Engineer: The target is the antitoxin VbhA domain-containing protein from Hymenobacter.

Target sequence: MNTSHFNHMPQSLNDNQRQDWLRRQRTAENTLAIQAMGGTEANEETLHHFQRYVTGEITLAQAIAQVREQMAQEHAAFRQYLNRSSLT

Starting binder sequence: MSELDKRLLKEFKKLGEKFDNYEDFVKYVIKNLSPFLSNYAINVIIFLINDPVKKSDDPIKKAAEVFADWFSLLSDEKKEKVIKILEKLTS

Co-folded model of the target and the binder:
Amino acid sequence: MNTSHFNHMPQSLNDNQRQDWLRRQRTAENTLAIQAMGGTEANEETLHHFQRYVTGEITLAQAIAQVREQMAQEHAAFRQYLNRSSLT
Amino acid sequence: MSELDKRLLKEFKKLGEKFDNYEDFVKYVIKNLSPFLSNYAINVIIFLINDPVKKSDDPIKKAAEVFADWFSLLSDEKKEKVIKILEKLTS
């Protein structure tokens, strides 16, 4: 808890939907705690994405794909920066 | 699987052998290697480890495999730096 990083759960959810929401939220909160204990507190971008996971707007598979694409592109973007930068 | 990728897996497994508890292993890896990953990537990797690790017969080995898979996406230069750090941590 709980100054929760996440928007509160809608009152319209049925019991199964409520349990799924709370499960996703607990998993996200545990993950954020481990990240912070490892010395890297989650930033605003990360929290925004995980709020979407908790609400069910994105799946875990979608989050994984976004991160894998981001990592694959970081090398290309860094090289592009060096090639276009007046400083290099 | 490249030679650097095989080496990553070997070194993460060796590091994991030093731990009795997967959470301690995960926290240790993040503490020492977080500069190589974006904030969002760290979050997703920890999330993956938490979920499948709870279901594994050997959670520390599974965590090591997940770390090796994700770190294998780095450039070869960064992979070499990660391996050197892991070798120091496991010595």

Analyst: All structures and binding outcomes here are computed predictions, not measurements.

Engineer: The first round is Tyr40Asn, in the binder's helix 3. How does it fare?

Analyst: It is predicted to be damaging. Tyr40 rests against the target's His49 and Val67 and hydrogen-bonds to its Gln66, with a backbone hydrogen bond to its Thr46. The variant has no reliable pose, but asparagine is probably too short to cover that surface. The starting design remains the parent.

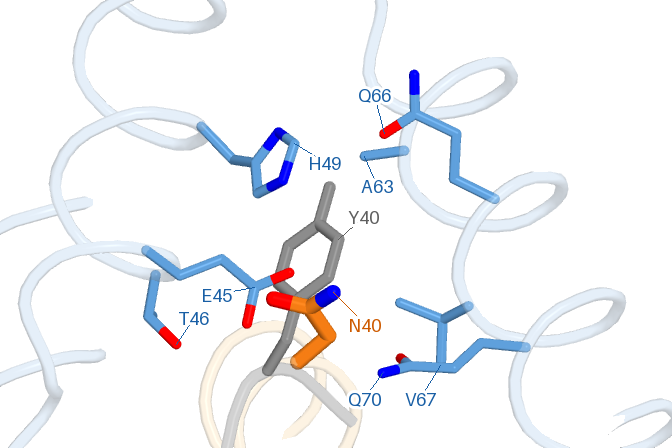
Tyr40Asn overlaid on the parent's pose, with the old side chain gray, the new one orange and target residues, including His49, Gln66 and Val67, blue. Each close-up shows one of several predicted models, with close polar atoms joined by dashes; only those that persist from model to model count as bonds in the text.

Engineer: What about Val44Ala with Ile46Arg, in the same helix?

Analyst: That variant is less likely to bind, by the model. Val44 meets target Ile64 and Val67, while Ile46 lies against target Thr31, Ile34 and Gln35. Either mutation could weaken hydrophobic packing, but the pose is uncertain and their effects can't be separated.

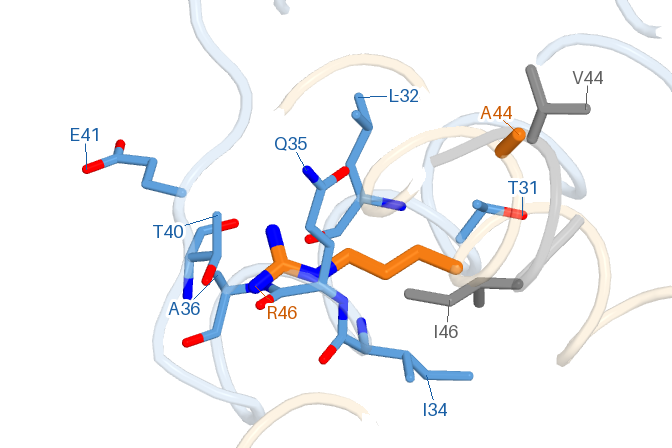
Val44Ala and Ile46Arg overlaid on the parent's pose, with target Thr31, Ile34 and Gln35.

Engineer: And Ile30Arg, in helix 2?

Analyst: The mutation is predicted to be damaging. Ile30 sits on target Gly38, where the lack of a side chain lets a neighbour approach the backbone. A long, charged arginine may fit poorly there, though its placement is unresolved.

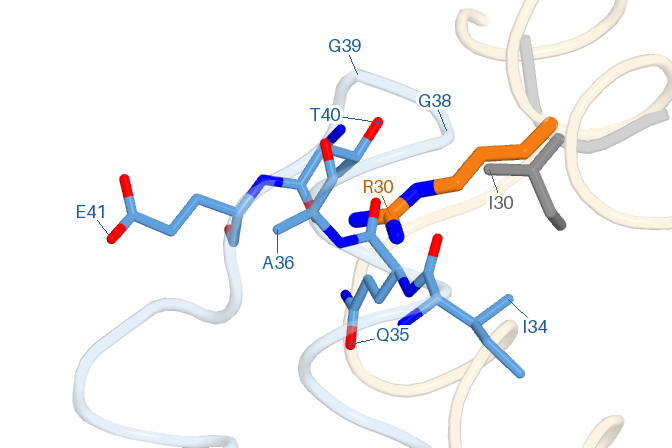
Ile30Arg superimposed on the parent's pose, with target Ile34 and Gly38.

Engineer: What does Ile46Asn do alone?

Analyst: By the model, it makes the design less likely to bind, and no dependable pose emerges. Asparagine is close to isoleucine in size but polar, which suggests that the patch around target Thr31 and Ile34 prefers a nonpolar partner.

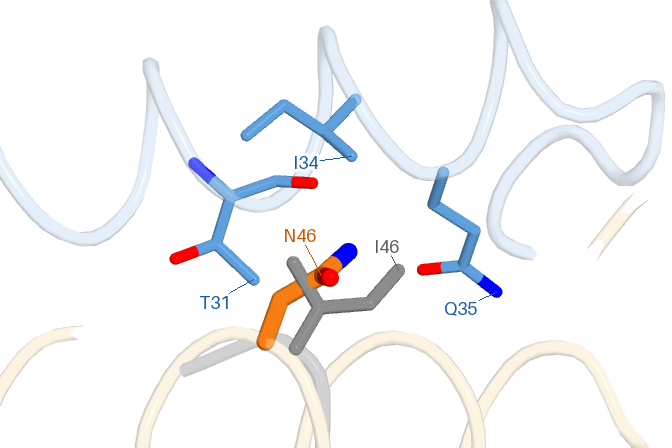
Ile46Asn overlaid on the parent's pose, with target Thr31, Ile34 and Gln35.

Engineer: How about Lys27Ala, in helix 2?

Analyst: It is predicted to be strongly advantageous, and this variant becomes the parent. Alanine keeps the lysine's contact with target Met37, and the binder's Val26 now reaches target Ile34. Removing a long, charged side chain may let the helix settle against these hydrophobic residues.

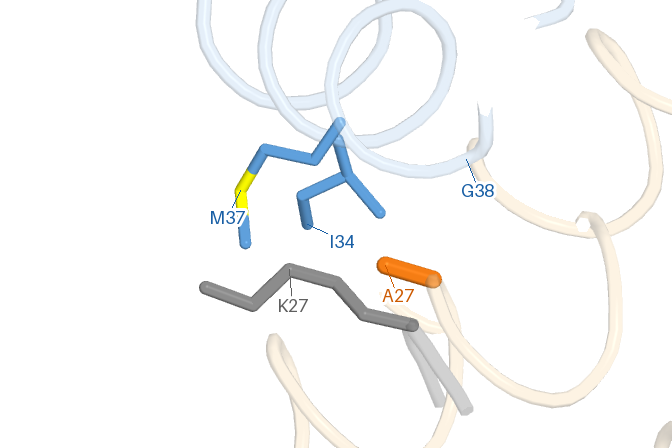
Lys27Ala with target Ile34, Met37 and Gly38.

Engineer: What happens with Val44Trp plus Pro52Asp, in the loop after helix 3?

Analyst: The pair is predicted to be severely damaging, leaving no trustworthy pose. In the parent, Val44 nestles against target Ala63, Ile64 and Val67, and Pro52 touches target Arg23 and Thr27. Tryptophan may be too bulky, or losing proline may loosen the loop; this round can't tell which.

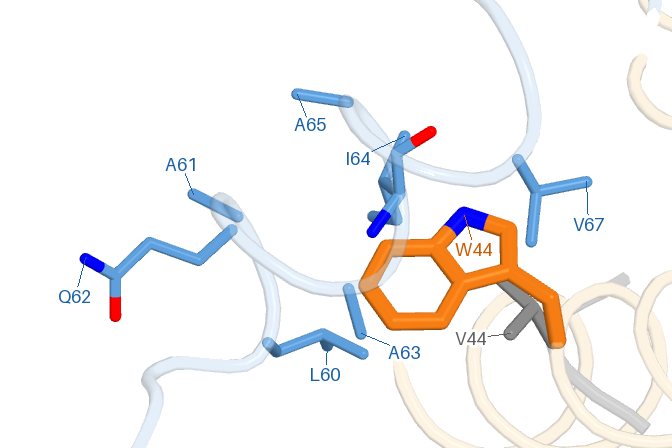
Val44Trp laid onto the parent's pose, with target Ala63, Ile64 and Val67.

Engineer: And Asp51Ser, in that loop?

Analyst: The model makes it far less likely to bind. Asp51 forms a salt bridge with target Arg23 and contacts target Leu60. The variant can't be placed reliably, but serine is shorter and neutral, so the missing carboxylate may matter.

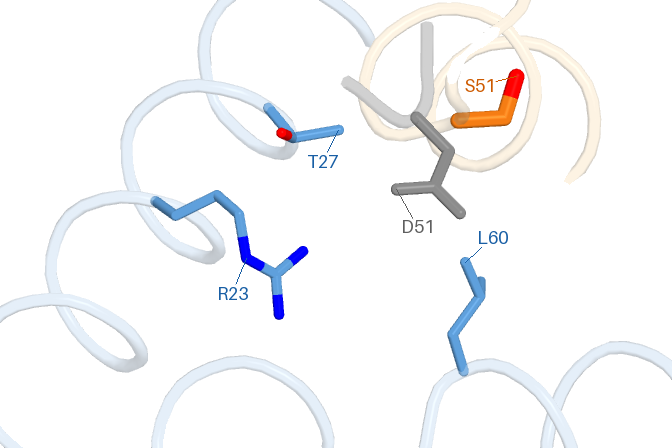
Asp51Ser overlaid on the parent's pose, with target Arg23, Thr27 and Leu60.

Engineer: Back in helix 3, what does Asn43Ala do?

Analyst: It is predicted to be advantageous, and joins Lys27Ala in the parent. Asn43 hydrogen-bonds to target Gln35 and touches target Thr46 and Phe50. Alanine keeps only Phe50, while the binder's Leu73 gains a backbone hydrogen bond to target His75. Burying a polar amide may cost more here than its hydrogen bond repays.

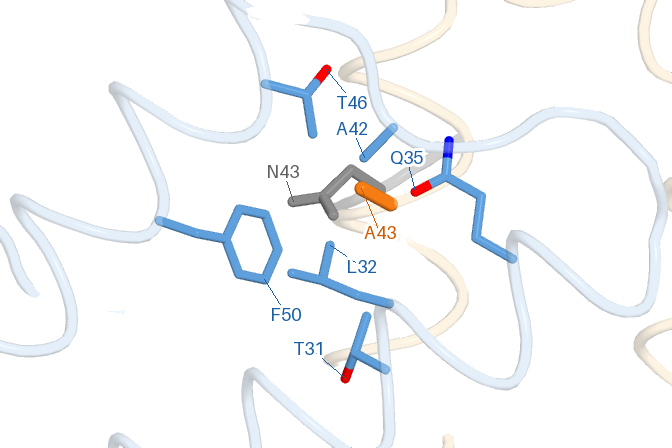
Asn43Ala with target Gln35, Thr46 and Phe50.

Engineer: What about Ala41Leu, also in helix 3?

Analyst: That design is much less likely to bind, by the model. Ala41 only grazes target Val67, and with leucine there is no convincing pose. Crowding is possible, but so light a contact doesn't explain so large a loss.

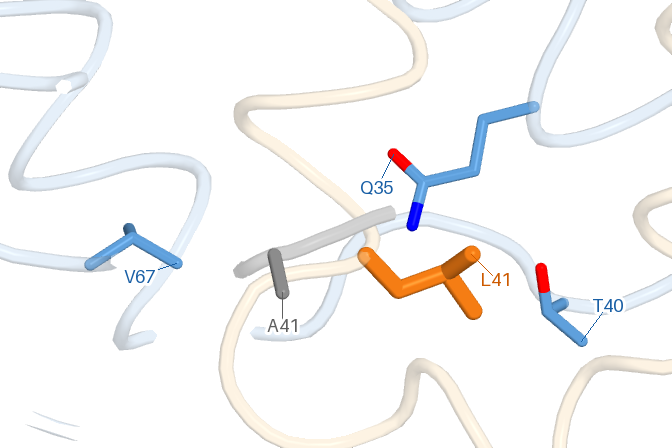
Ala41Leu superimposed on the parent's pose, with target Gln35, Thr40 and Val67.

Engineer: How do Leu37Ser, in the loop before helix 3, and Asp69Asn, in helix 4, do together?

Analyst: They are predicted to be highly damaging. Leu37 just brushes target Met71, whereas Asp69 makes a salt bridge with target Arg68. Losing that charge is a plausible cause, but neither mutation is isolated and the variant's pose is uncertain.

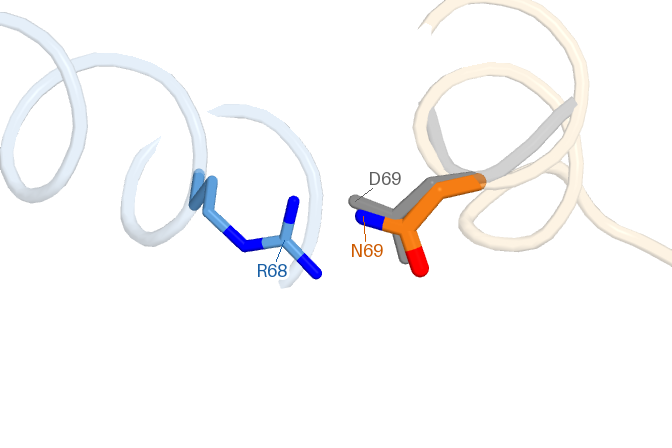
Asp69Asn overlaid on the parent's pose, with target Arg68.

Engineer: And Asp69Glu by itself?

Analyst: It is predicted to be tolerated, with about no change. Glutamate preserves the salt bridge to target Arg68, suggesting that either acid can reach, although the bond from binder Leu73 to target His75 disappears. The parent keeps Asp69.

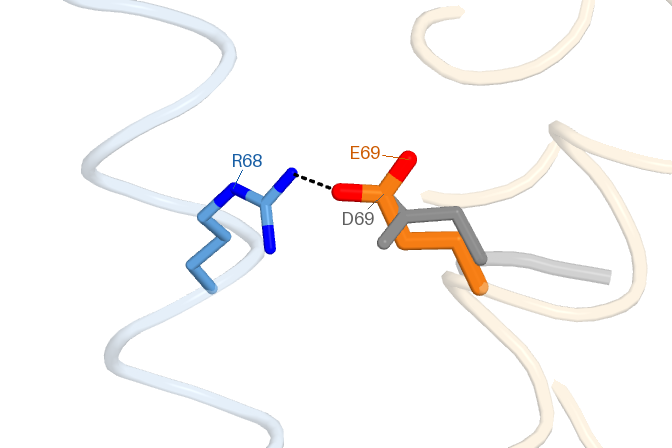
Asp69Glu with target Arg68.

Engineer: What does Ala43Gly do?

Analyst: The design is about as likely to bind as the parent, by the model. Alanine's packing against target Phe50 gives way to glancing contacts with target Thr31, Gln35 and Phe50. Smallness therefore seems to matter more than the methyl group. Ala43 stays.

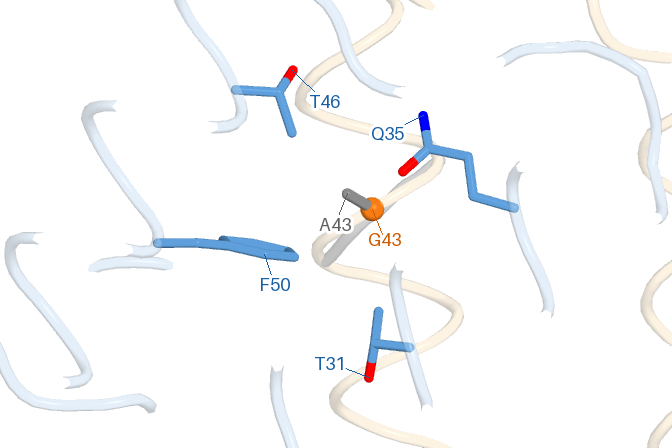
Ala43Gly with target Thr31, Gln35 and Phe50.

Engineer: How about Asp51Leu?

Analyst: It is predicted to be very damaging. Leucine retains the contact with target Leu60 and adds target Thr27, while binder Val44 loses target Ala63. As with serine, aspartate seems preferred, but this parent shows no salt bridge to target Arg23, so the contacts don't fully explain why.

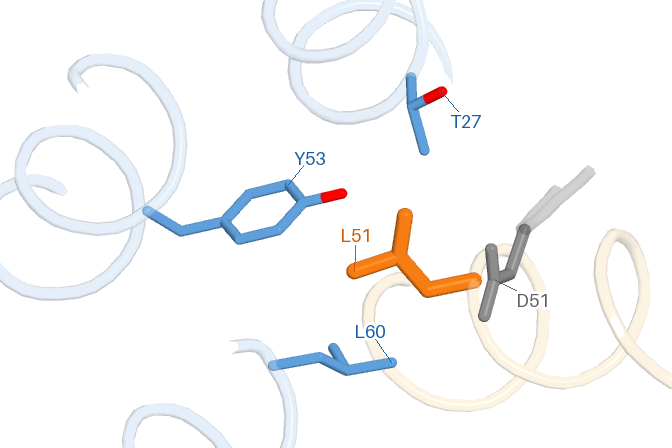
Asp51Leu with target Thr27, Tyr53 and Leu60.

Engineer: What comes of Phe47Ala with Leu48Glu, in helix 3?

Analyst: The model rates this variant more likely to bind, and both mutations enter the parent. Phe47 spans the target's Thr27, Ala28, Thr31, Phe50, Tyr53 and Leu60, of which alanine keeps Thr31 and Phe50. Glu48 leans on target Ile64 as leucine does. The binder also loses hydrogen bonds from Tyr40 to target Gln66 and from Leu73 to target His75. These contacts don't account for the gain, and neither mutation can be credited alone.

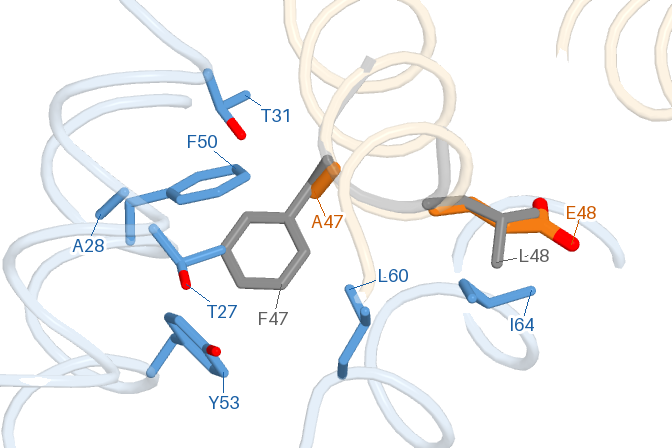
Phe47Ala and Leu48Glu with target Thr31, Phe50, Tyr53, Leu60 and Ile64.

Engineer: And Ala43His with Val44Phe?

Analyst: Together they are predicted to be severely damaging. His43 trades target Phe50 for target Thr46 and a hydrogen bond to target Gln35. Phe44 keeps the target's Ala63 and Val67, leaves its Ile64 and reaches its Phe50 and Leu60. Meanwhile, binder Asn39 and Tyr40 lose their backbone hydrogen bonds to target Gln35 and Thr46, and Tyr40 leaves target Phe50. The added bulk may displace the start of helix 3.

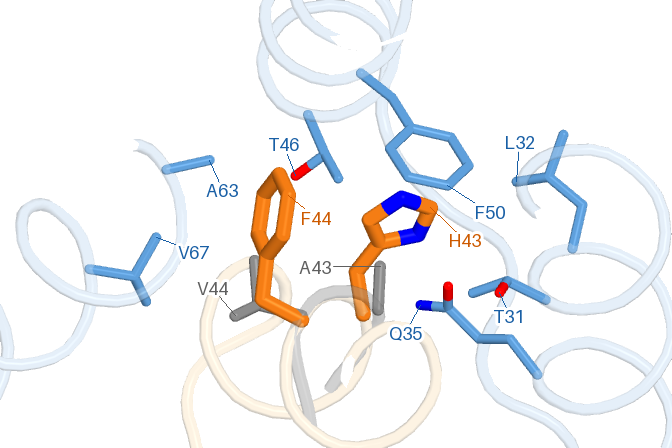
Ala43His and Val44Phe with target Gln35, Thr46, Phe50, Ala63 and Val67.

Engineer: What about Ile30Arg combined with Asp69Val?

Analyst: That design is far less likely to bind, by the model, and has no reliable pose. It replaces the isoleucine on target Gly38 and removes the acid paired with target Arg68. Ile30Arg is unfavorable alone in the starting design, so valine's share is unclear.

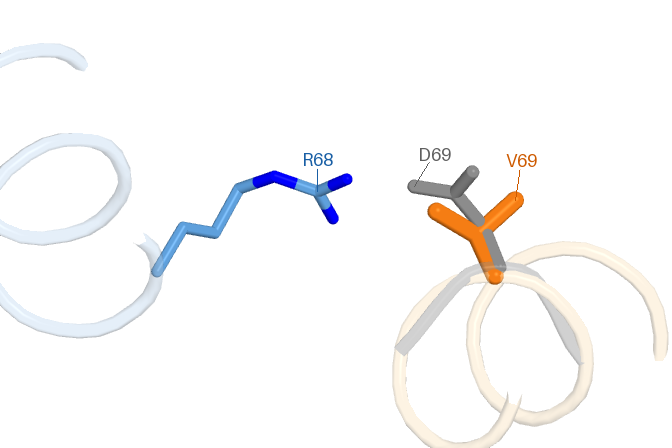
Asp69Val laid onto the parent's pose, with target Arg68.

Engineer: Which design ranks best overall?

Analyst: The one carrying Lys27Ala, Asn43Ala, Phe47Ala and Leu48Glu, which the model finds far more likely to bind than the start.

Its sequence: MSELDKRLLKEFKKLGEKFDNYEDFVAYVIKNLSPFLSNYAIAVIIAEINDPVKKSDDPIKKAAEVFADWFSLLSDEKKEKVIKILEKLTS

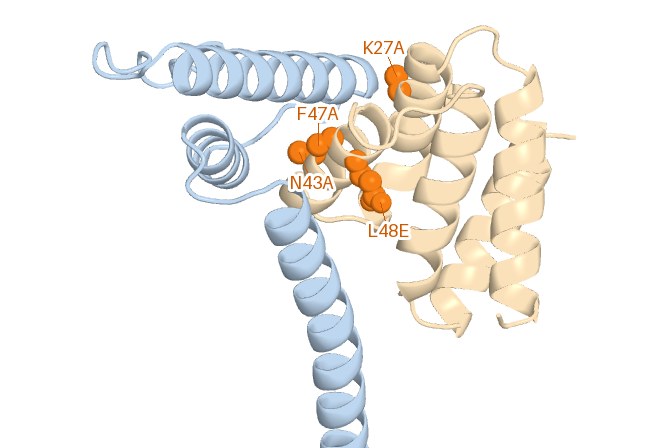
The whole final complex, with the target pale blue, the binder pale orange and side chains that differ from the start as orange spheres.

Engineer: What does this target want from a binder?

Analyst: The predictions favor an interface centred on helix 3. There, binder Asn39 hydrogen-bonds to target Gln35, Glu41, Asn43 and Thr46. Position 40 appears to suit an aromatic ring against target His49, Phe50 and Val67, and position 46 a hydrophobic side chain against target Ile34. Valine looks suitable at 44, although its replacements all come paired with other mutations.

On either side, binder Ile30 covers target Gly38, while binder Trp70 and Leu73 lie against target Arg68 and Met71. The predictions also favor alanine at binder position 27, alanine or glycine at 43, Ala47 with Glu48, aspartate at 51, and either acid at 69, opposite target Arg68.

They argue against arginine at 30, asparagine at 40 or 46, leucine at 41, serine or leucine at 51, and bulky residues at 43 and 44 together.